# Fitting a minibinder to the strands of an acetyltransferase

A methionine on a β-strand marks this site on an acetyltransferase from Pseudomonadota, offering both a flexible, greasy side chain and a backbone open to hydrogen bonding. All structures and binding effects below were computed, not measured.

Target sequence: MTDPVITYTETGGKGRYLARVDGIDAEAELTLSKMSDRAIIVDHTGVPDALRGQGIGAALARRVIEDARAAGQRIVPLCPFFKAYAHRHREELADVIQW

Starting 94-residue minibinder: GVSKKDIEEAVERAAELYKDYLKNRLAQKFYDEVKDLAREAKSADSFLRKMGKTAREHKRKYGAYYEAQGLPHLKFFPLKFYYTVKVYIERAAQ

Binder helix 4 lay across target Met35, Ile41, Val76 and Leu78. Each trial mutated the parent, meaning the best binder so far, which changed only when a variant beat it.

## Trial 1: R13V, Y21E

In binder helix 1, Arg13 grazed target Met35 and Ser36, while Tyr21 brushed Lys14. Mutating both was predicted to impair binding. No reliable pose emerged to show why.

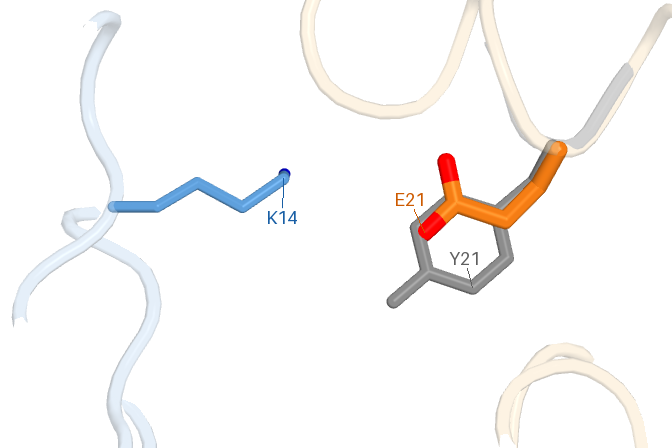
Y21E laid onto the parent's pose near target Lys14, with the old side chain gray, the new orange and the target's residues blue. Here and below, any dashes link polar atoms that lie close in one sampled model; some don't hold up in repeat predictions, and the text doesn't count them.

## Trial 2: L17W, V87Y

Binder Leu17, in helix 1, skimmed target Lys34 and Met35, and Val87, in helix 4, rested against Met35. The two aromatic replacements were predicted to be harmful. The pose was uncertain, though their combined bulk may have crowded the methionine.

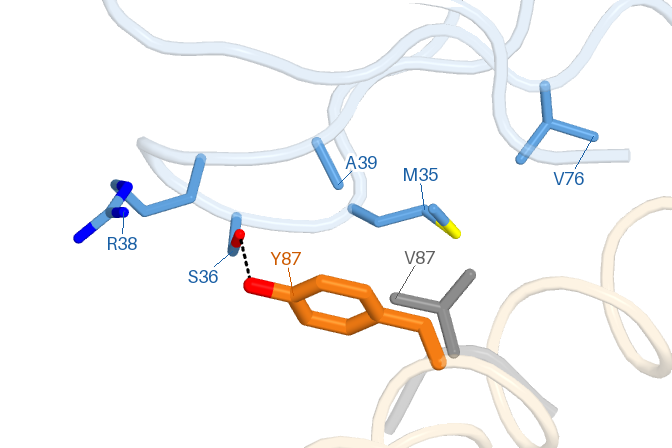
V87Y beside target Met35, Ser36 and Ala39.

## Trial 3: K86E, V87A

Binder Lys86 just reached target Trp99, next to Val87's contact with Met35. This pair was predicted to impair binding. No dependable complex resulted; lost packing from the small alanine and the charge reversal were both possible causes.

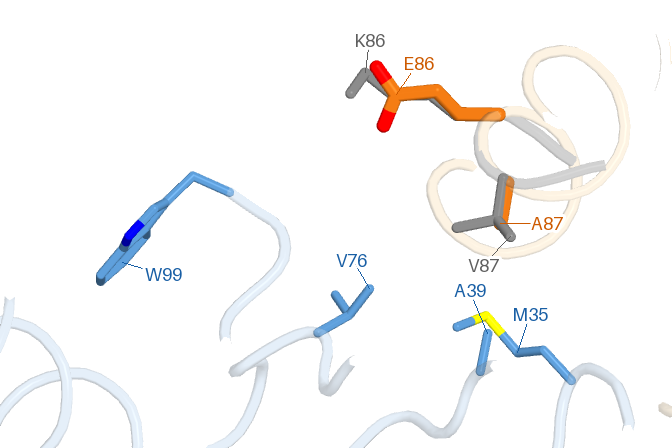
V87A and K86E laid onto the parent's pose near target Met35, Ala39 and Trp99.

## Trial 4: Y18F, V87H

Binder Tyr18, in helix 1, lightly touched target Ser33, Met35 and Ile41, while Val87 leaned on Met35. The mutations were predicted to be harmless but no improvement, so the parent stayed. In a different pose, Phe18 packed against Met35 and Ile41, and His87 met target Leu78 and hydrogen-bonded to target Lys83. One arrangement apparently replaced a comparable one.

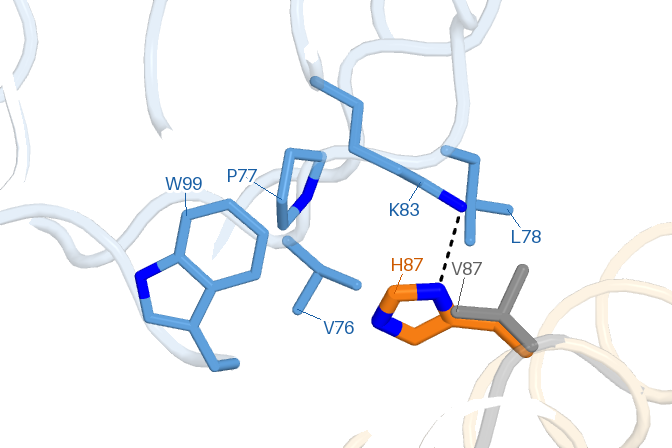
V87H, with the parent laid onto the new pose, near target Leu78 and Lys83.

## Trial 5: R13K, Y83T

Binder Arg13 lay marginally against target Met35 and Ser36, whereas Tyr83 covered Ile41, Val76 and Leu78. The predicted effect was harmful. Docking was uncertain, but threonine was probably too short to span that hydrophobic patch.

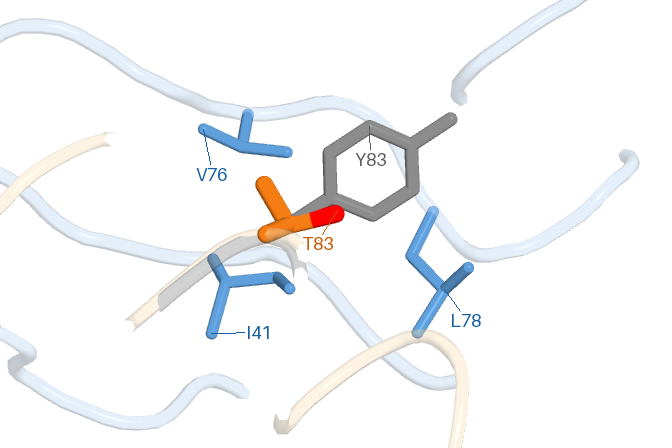
Y83T laid onto the parent's pose over target Ile41, Val76 and Leu78.

## Trial 6: K80R, T84L

Binder Lys80 formed a salt bridge with target Asp43, hydrogen-bonded to Ser33 and lay along Ile41 and Leu78; Thr84 sat against Met35. Enlarging both was predicted to impair binding. No trustworthy pose remained. Since arginine kept the charge, shape at either position was a likelier problem.

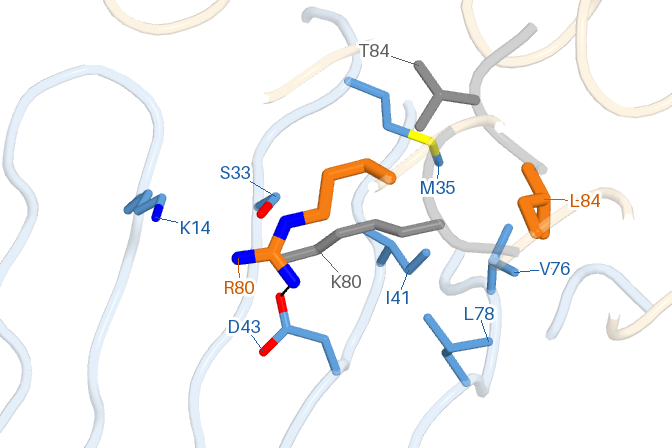
K80R and T84L among target Ser33, Met35, Ile41 and Asp43.

## Trial 7: R13M, L17F, K86H

All three binder residues made only glancing contacts: Arg13 with target Met35 and Ser36, Leu17 with Lys34 and Met35, and Lys86 with Trp99. Replacing them was predicted to be harmful. The pose was unresolved, and those faint contacts did not explain the loss.

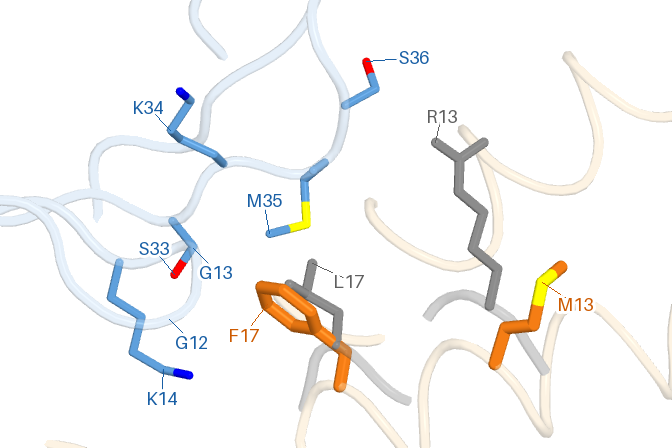
L17F and R13M near target Gly13, Lys34, Met35 and Ser36.

## Trial 8: Y83L, T84I

Binder Tyr83 spanned target Ile41, Val76 and Leu78, with Thr84 against Met35. Aliphatic replacements were predicted to impair binding. They gave no convincing pose, suggesting that hydrophobicity alone was not enough here.

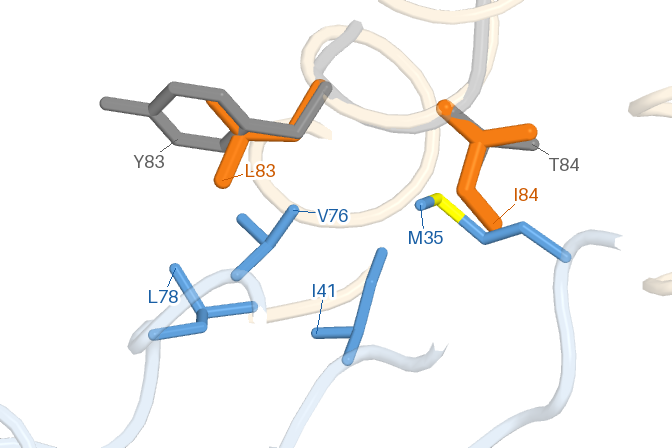
Y83L and T84I facing target Met35, Ile41, Val76 and Leu78.

## Trial 9: Y88Q, E90I

Binder Tyr88 packed against target Met35 and hydrogen-bonded to its backbone, while Glu90 hydrogen-bonded to Gln98. Together, the mutations were predicted to be harmful. The binder could not be placed reliably. Isoleucine's side chain cannot hydrogen-bond, and glutamine may have fallen short of the backbone.

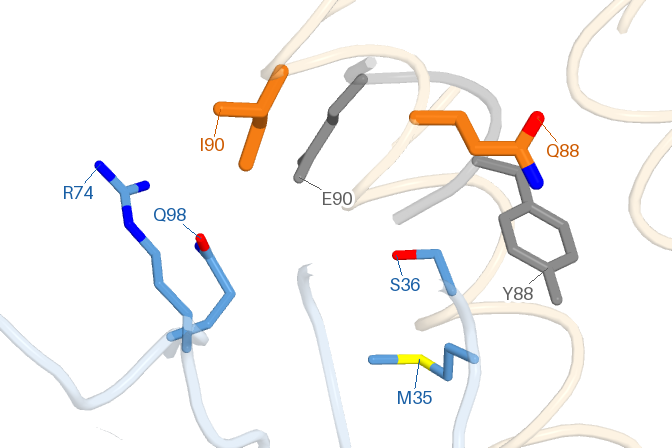
E90I and Y88Q near target Met35 and Gln98.

## Trial 10: Y18W, Y83I

Binder Tyr18 skirted target Ser33, Met35 and Ile41, and Tyr83 occupied the Ile41, Val76 and Leu78 patch. This combination was predicted to impair binding. With no clear pose, either tryptophan's bulk or the missing ring at 83 could have been responsible.

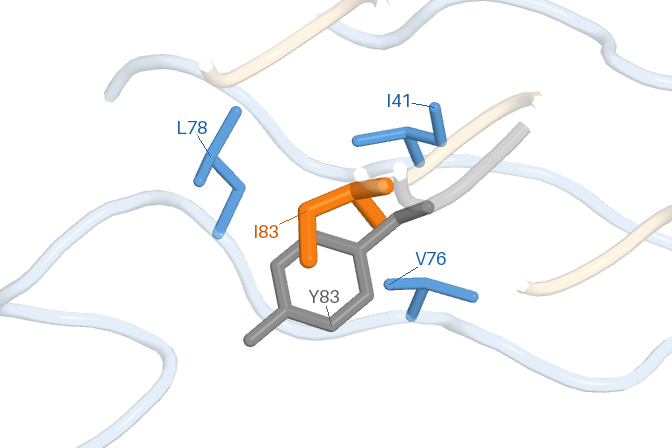
Y83I over target Ile41, Val76 and Leu78.

## Trial 11: Y83F, T84V, K86V

Binder Tyr83 covered that same patch, Thr84 met target Met35, and Lys86 grazed Trp99. Making all three nonpolar was predicted to be harmful. No firm pose emerged. Because shape was largely preserved at 83 and 84, the lost hydroxyls or lysine may have mattered.

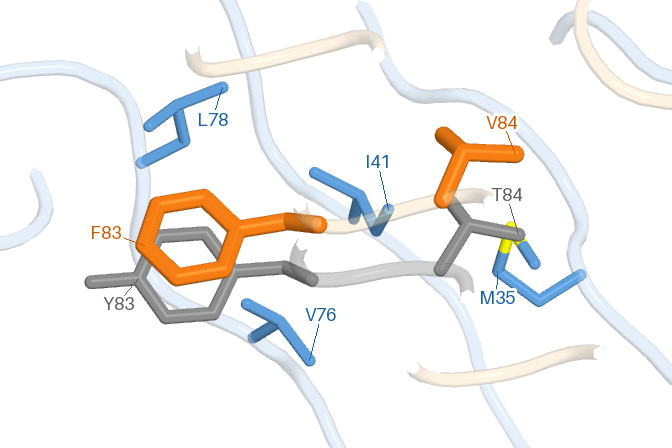
Y83F and T84V beside target Met35, Ile41, Val76 and Leu78.

## Trial 12: F76N, R91E

At opposite ends of helix 4, binder Phe76 brushed target Leu78 and Arg91 brushed Arg38. The pair was predicted to improve binding greatly, and the variant became the parent. Glu91 packed against Arg38, formed a salt bridge with it and hydrogen-bonded to target Ser36, while Asn76 only grazed Leu78. Turning repulsion into attraction was the likeliest explanation, although neither mutation was tested alone.

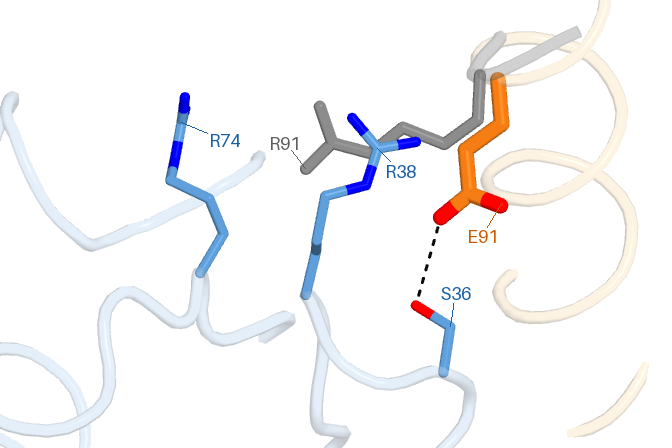
R91E near target Ser36, Arg38 and Arg74.

## Trial 13: R13Y, Y88F

Binder Arg13 skimmed target Met35 and Ser36, and Tyr88 held both the side chain and backbone of Met35. These mutations were predicted to be very harmful. The pose became uncertain. Phenylalanine lacks the hydroxyl for the backbone hydrogen bond, a plausible cause, though Tyr13 may have contributed.

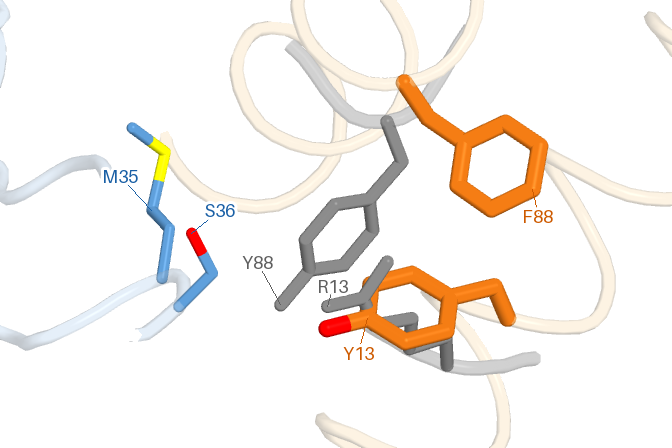
R13Y and Y88F beside target Met35 and Ser36.

## Trial 14: Y21E, E40S, V87Y

Binder Tyr21 lightly touched target Lys14 and Asp43, Glu40 in helix 2 had no lasting contact, and Val87 rested on Met35. The trio was predicted to be helpful and was carried forward.

Glu21 formed a salt bridge with Lys14, Ser40 stayed unengaged, and Tyr87 packed against target Met35, Ser36 and Ala39, hydrogen-bonding to Ser36. Binder Tyr18 settled onto Lys14 and Ser33, while Lys80, Glu90 and Glu91 lost hydrogen bonds to the target. Y21E and V87Y had each appeared in a losing pair, so their companions or the parent probably mattered.

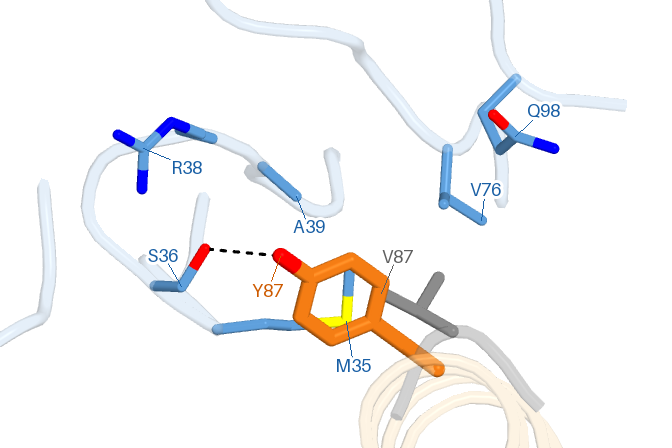
V87Y among target Met35, Ser36, Arg38 and Ala39.

## Trial 15: Y18N, K80S, Y87R

Binder Tyr18 lay on target Lys14 and Ser33, Lys80 paired with Asp43, and Tyr87 covered Met35, Ser36 and Ala39. Replacing them was predicted to impair binding severely. Asn18 hydrogen-bonded to Lys14, but Ser80 lost the salt bridge and Arg87 lost Ser36. The new bond presumably could not offset those losses.

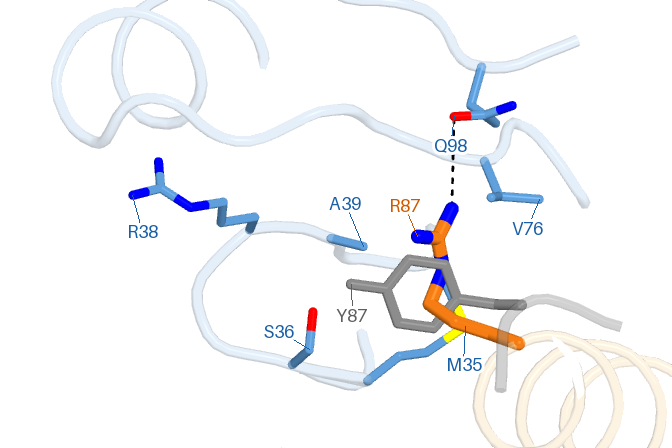
Y87R near target Met35, Ser36, Arg38 and Ala39.

## Trial 16: E21V, Y87W

Binder Glu21 paired with target Lys14, and Tyr87 hydrogen-bonded to Ser36. The predicted effect was strongly harmful. Val21 made no lasting contact, and binder Tyr18 also left Lys14. Trp87 kept Met35 and Ala39 but exchanged Ser36 for target Arg74 and Gln98. Releasing Lys14 may have been costly, as may the larger ring.

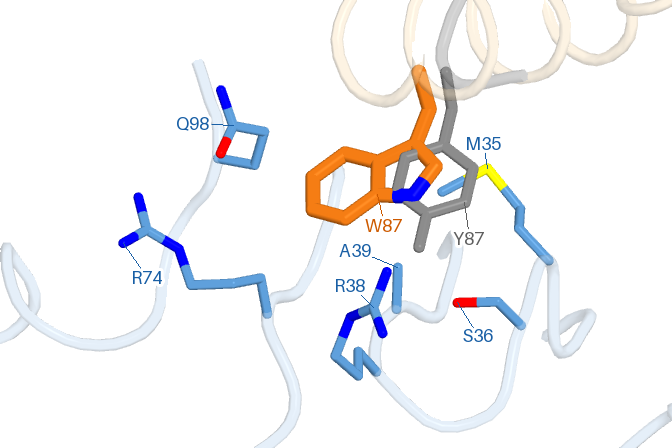
Y87W among target Met35, Ala39, Arg74 and Gln98.

## Trial 17: Y18A, N76V

Binder Tyr18 packed against target Lys14 and Ser33, while Asn76 grazed Asp43 and Leu78. The mutations were predicted to impair binding sharply. Val76 gained packing against Leu78, but Ala18 lost contact, and binder Lys80 sat close to target Lys14. The ring may have both filled space and kept those positive charges apart.

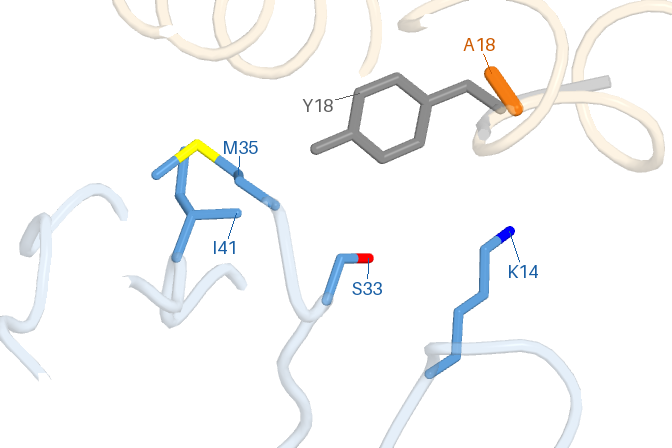
Y18A near target Lys14, Ser33, Met35 and Ile41.

## Trial 18: Y87V, Y88R

Binder Tyr87 contacted target Met35, Ser36 and Ala39, and Tyr88 held Met35's side chain and backbone. This pair was predicted to improve binding and gave the next parent.

The restored Val87 packed against Met35 and Ala39, and Arg88 kept the backbone hydrogen bond. Binder Glu91 regained its bond to Ser36 and Tyr83 gained packing against Ile41, though Tyr83 and Lys80 eased off Leu78. Arginine apparently supplied a donor with enough reach, while valine may have freed Ser36 for Glu91.

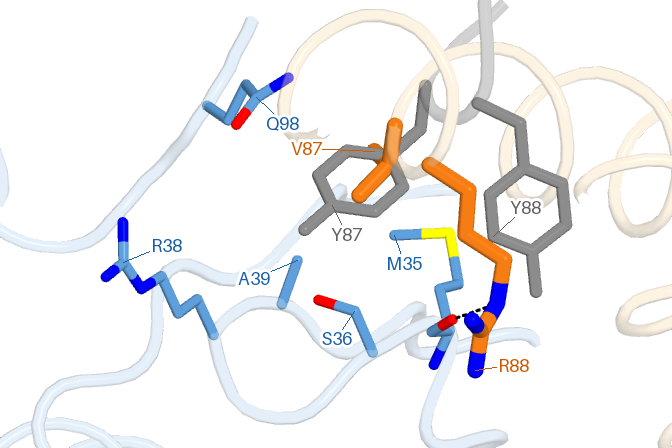
Y87V and Y88R beside target Met35, Ser36 and Ala39.

## Trial 19: N76D, E90I, E91N

Binder Asn76 now rested on target Leu78, Glu90 brushed Gln98, and Glu91 engaged Ser36 and Arg38. Changing all three was predicted to be very harmful. Asp76 still met Leu78, Ile90 lost contact, and Asn91 only grazed Ser36. Removing the negative charge beside Arg38 was a likely cause, though it was not isolated.

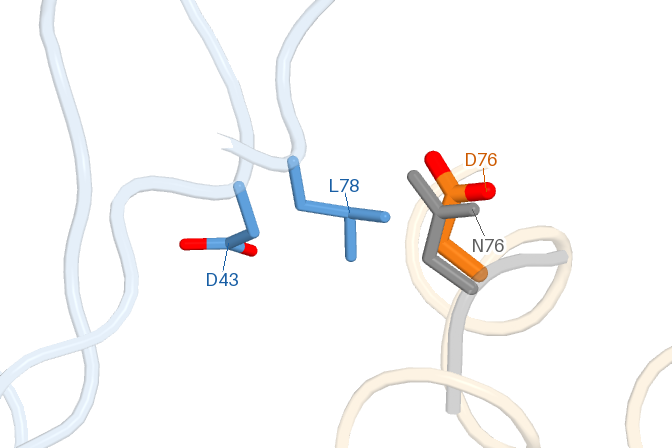
N76D near target Asp43 and Leu78.

## What the predictions favored

The best design came from trial 18 and was predicted to bind far better than the start. It carried Y21E, E40S, F76N, Y88R and R91E.

Final sequence: GVSKKDIEEAVERAAELYKDELKNRLAQKFYDEVKDLARSAKSADSFLRKMGKTAREHKRKYGAYYEAQGLPHLKNFPLKFYYTVKVRIEEAAQ

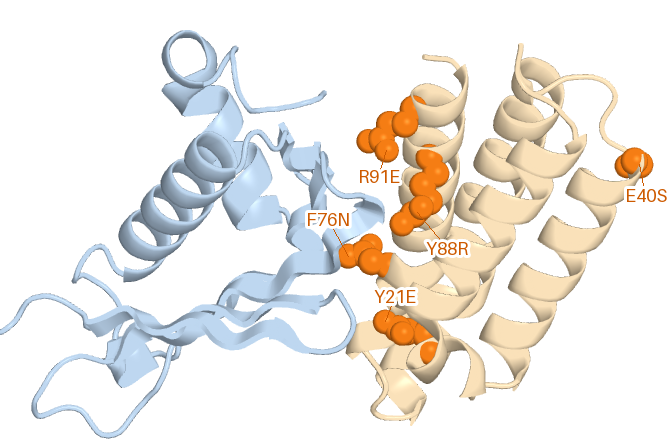
The final complex, with the target pale blue, the binder pale orange and side chains that differ from the start as orange spheres.

The predictions favored a close-fitting center on binder helix 4: Leu79 and Asn76 against target Leu78, Tyr83 over Ile41 and Val76, and compact Thr84 and Val87 against Met35. Position 88 suited a long hydrogen-bond donor able to reach Met35's backbone.

Around that center, they favored complementary charges, with binder Lys80 at target Asp43, Glu21 at Lys14 and Glu91 near Ser36 and Arg38, plus a tyrosine ring at 18 against Lys14 and Ser33.

They disfavored variants that removed those charges, replaced Tyr83 or Thr84, cut position 18 down to a small side chain, or lost the donor at 88. Because mutations always came in groups, each single-position preference remains an inference.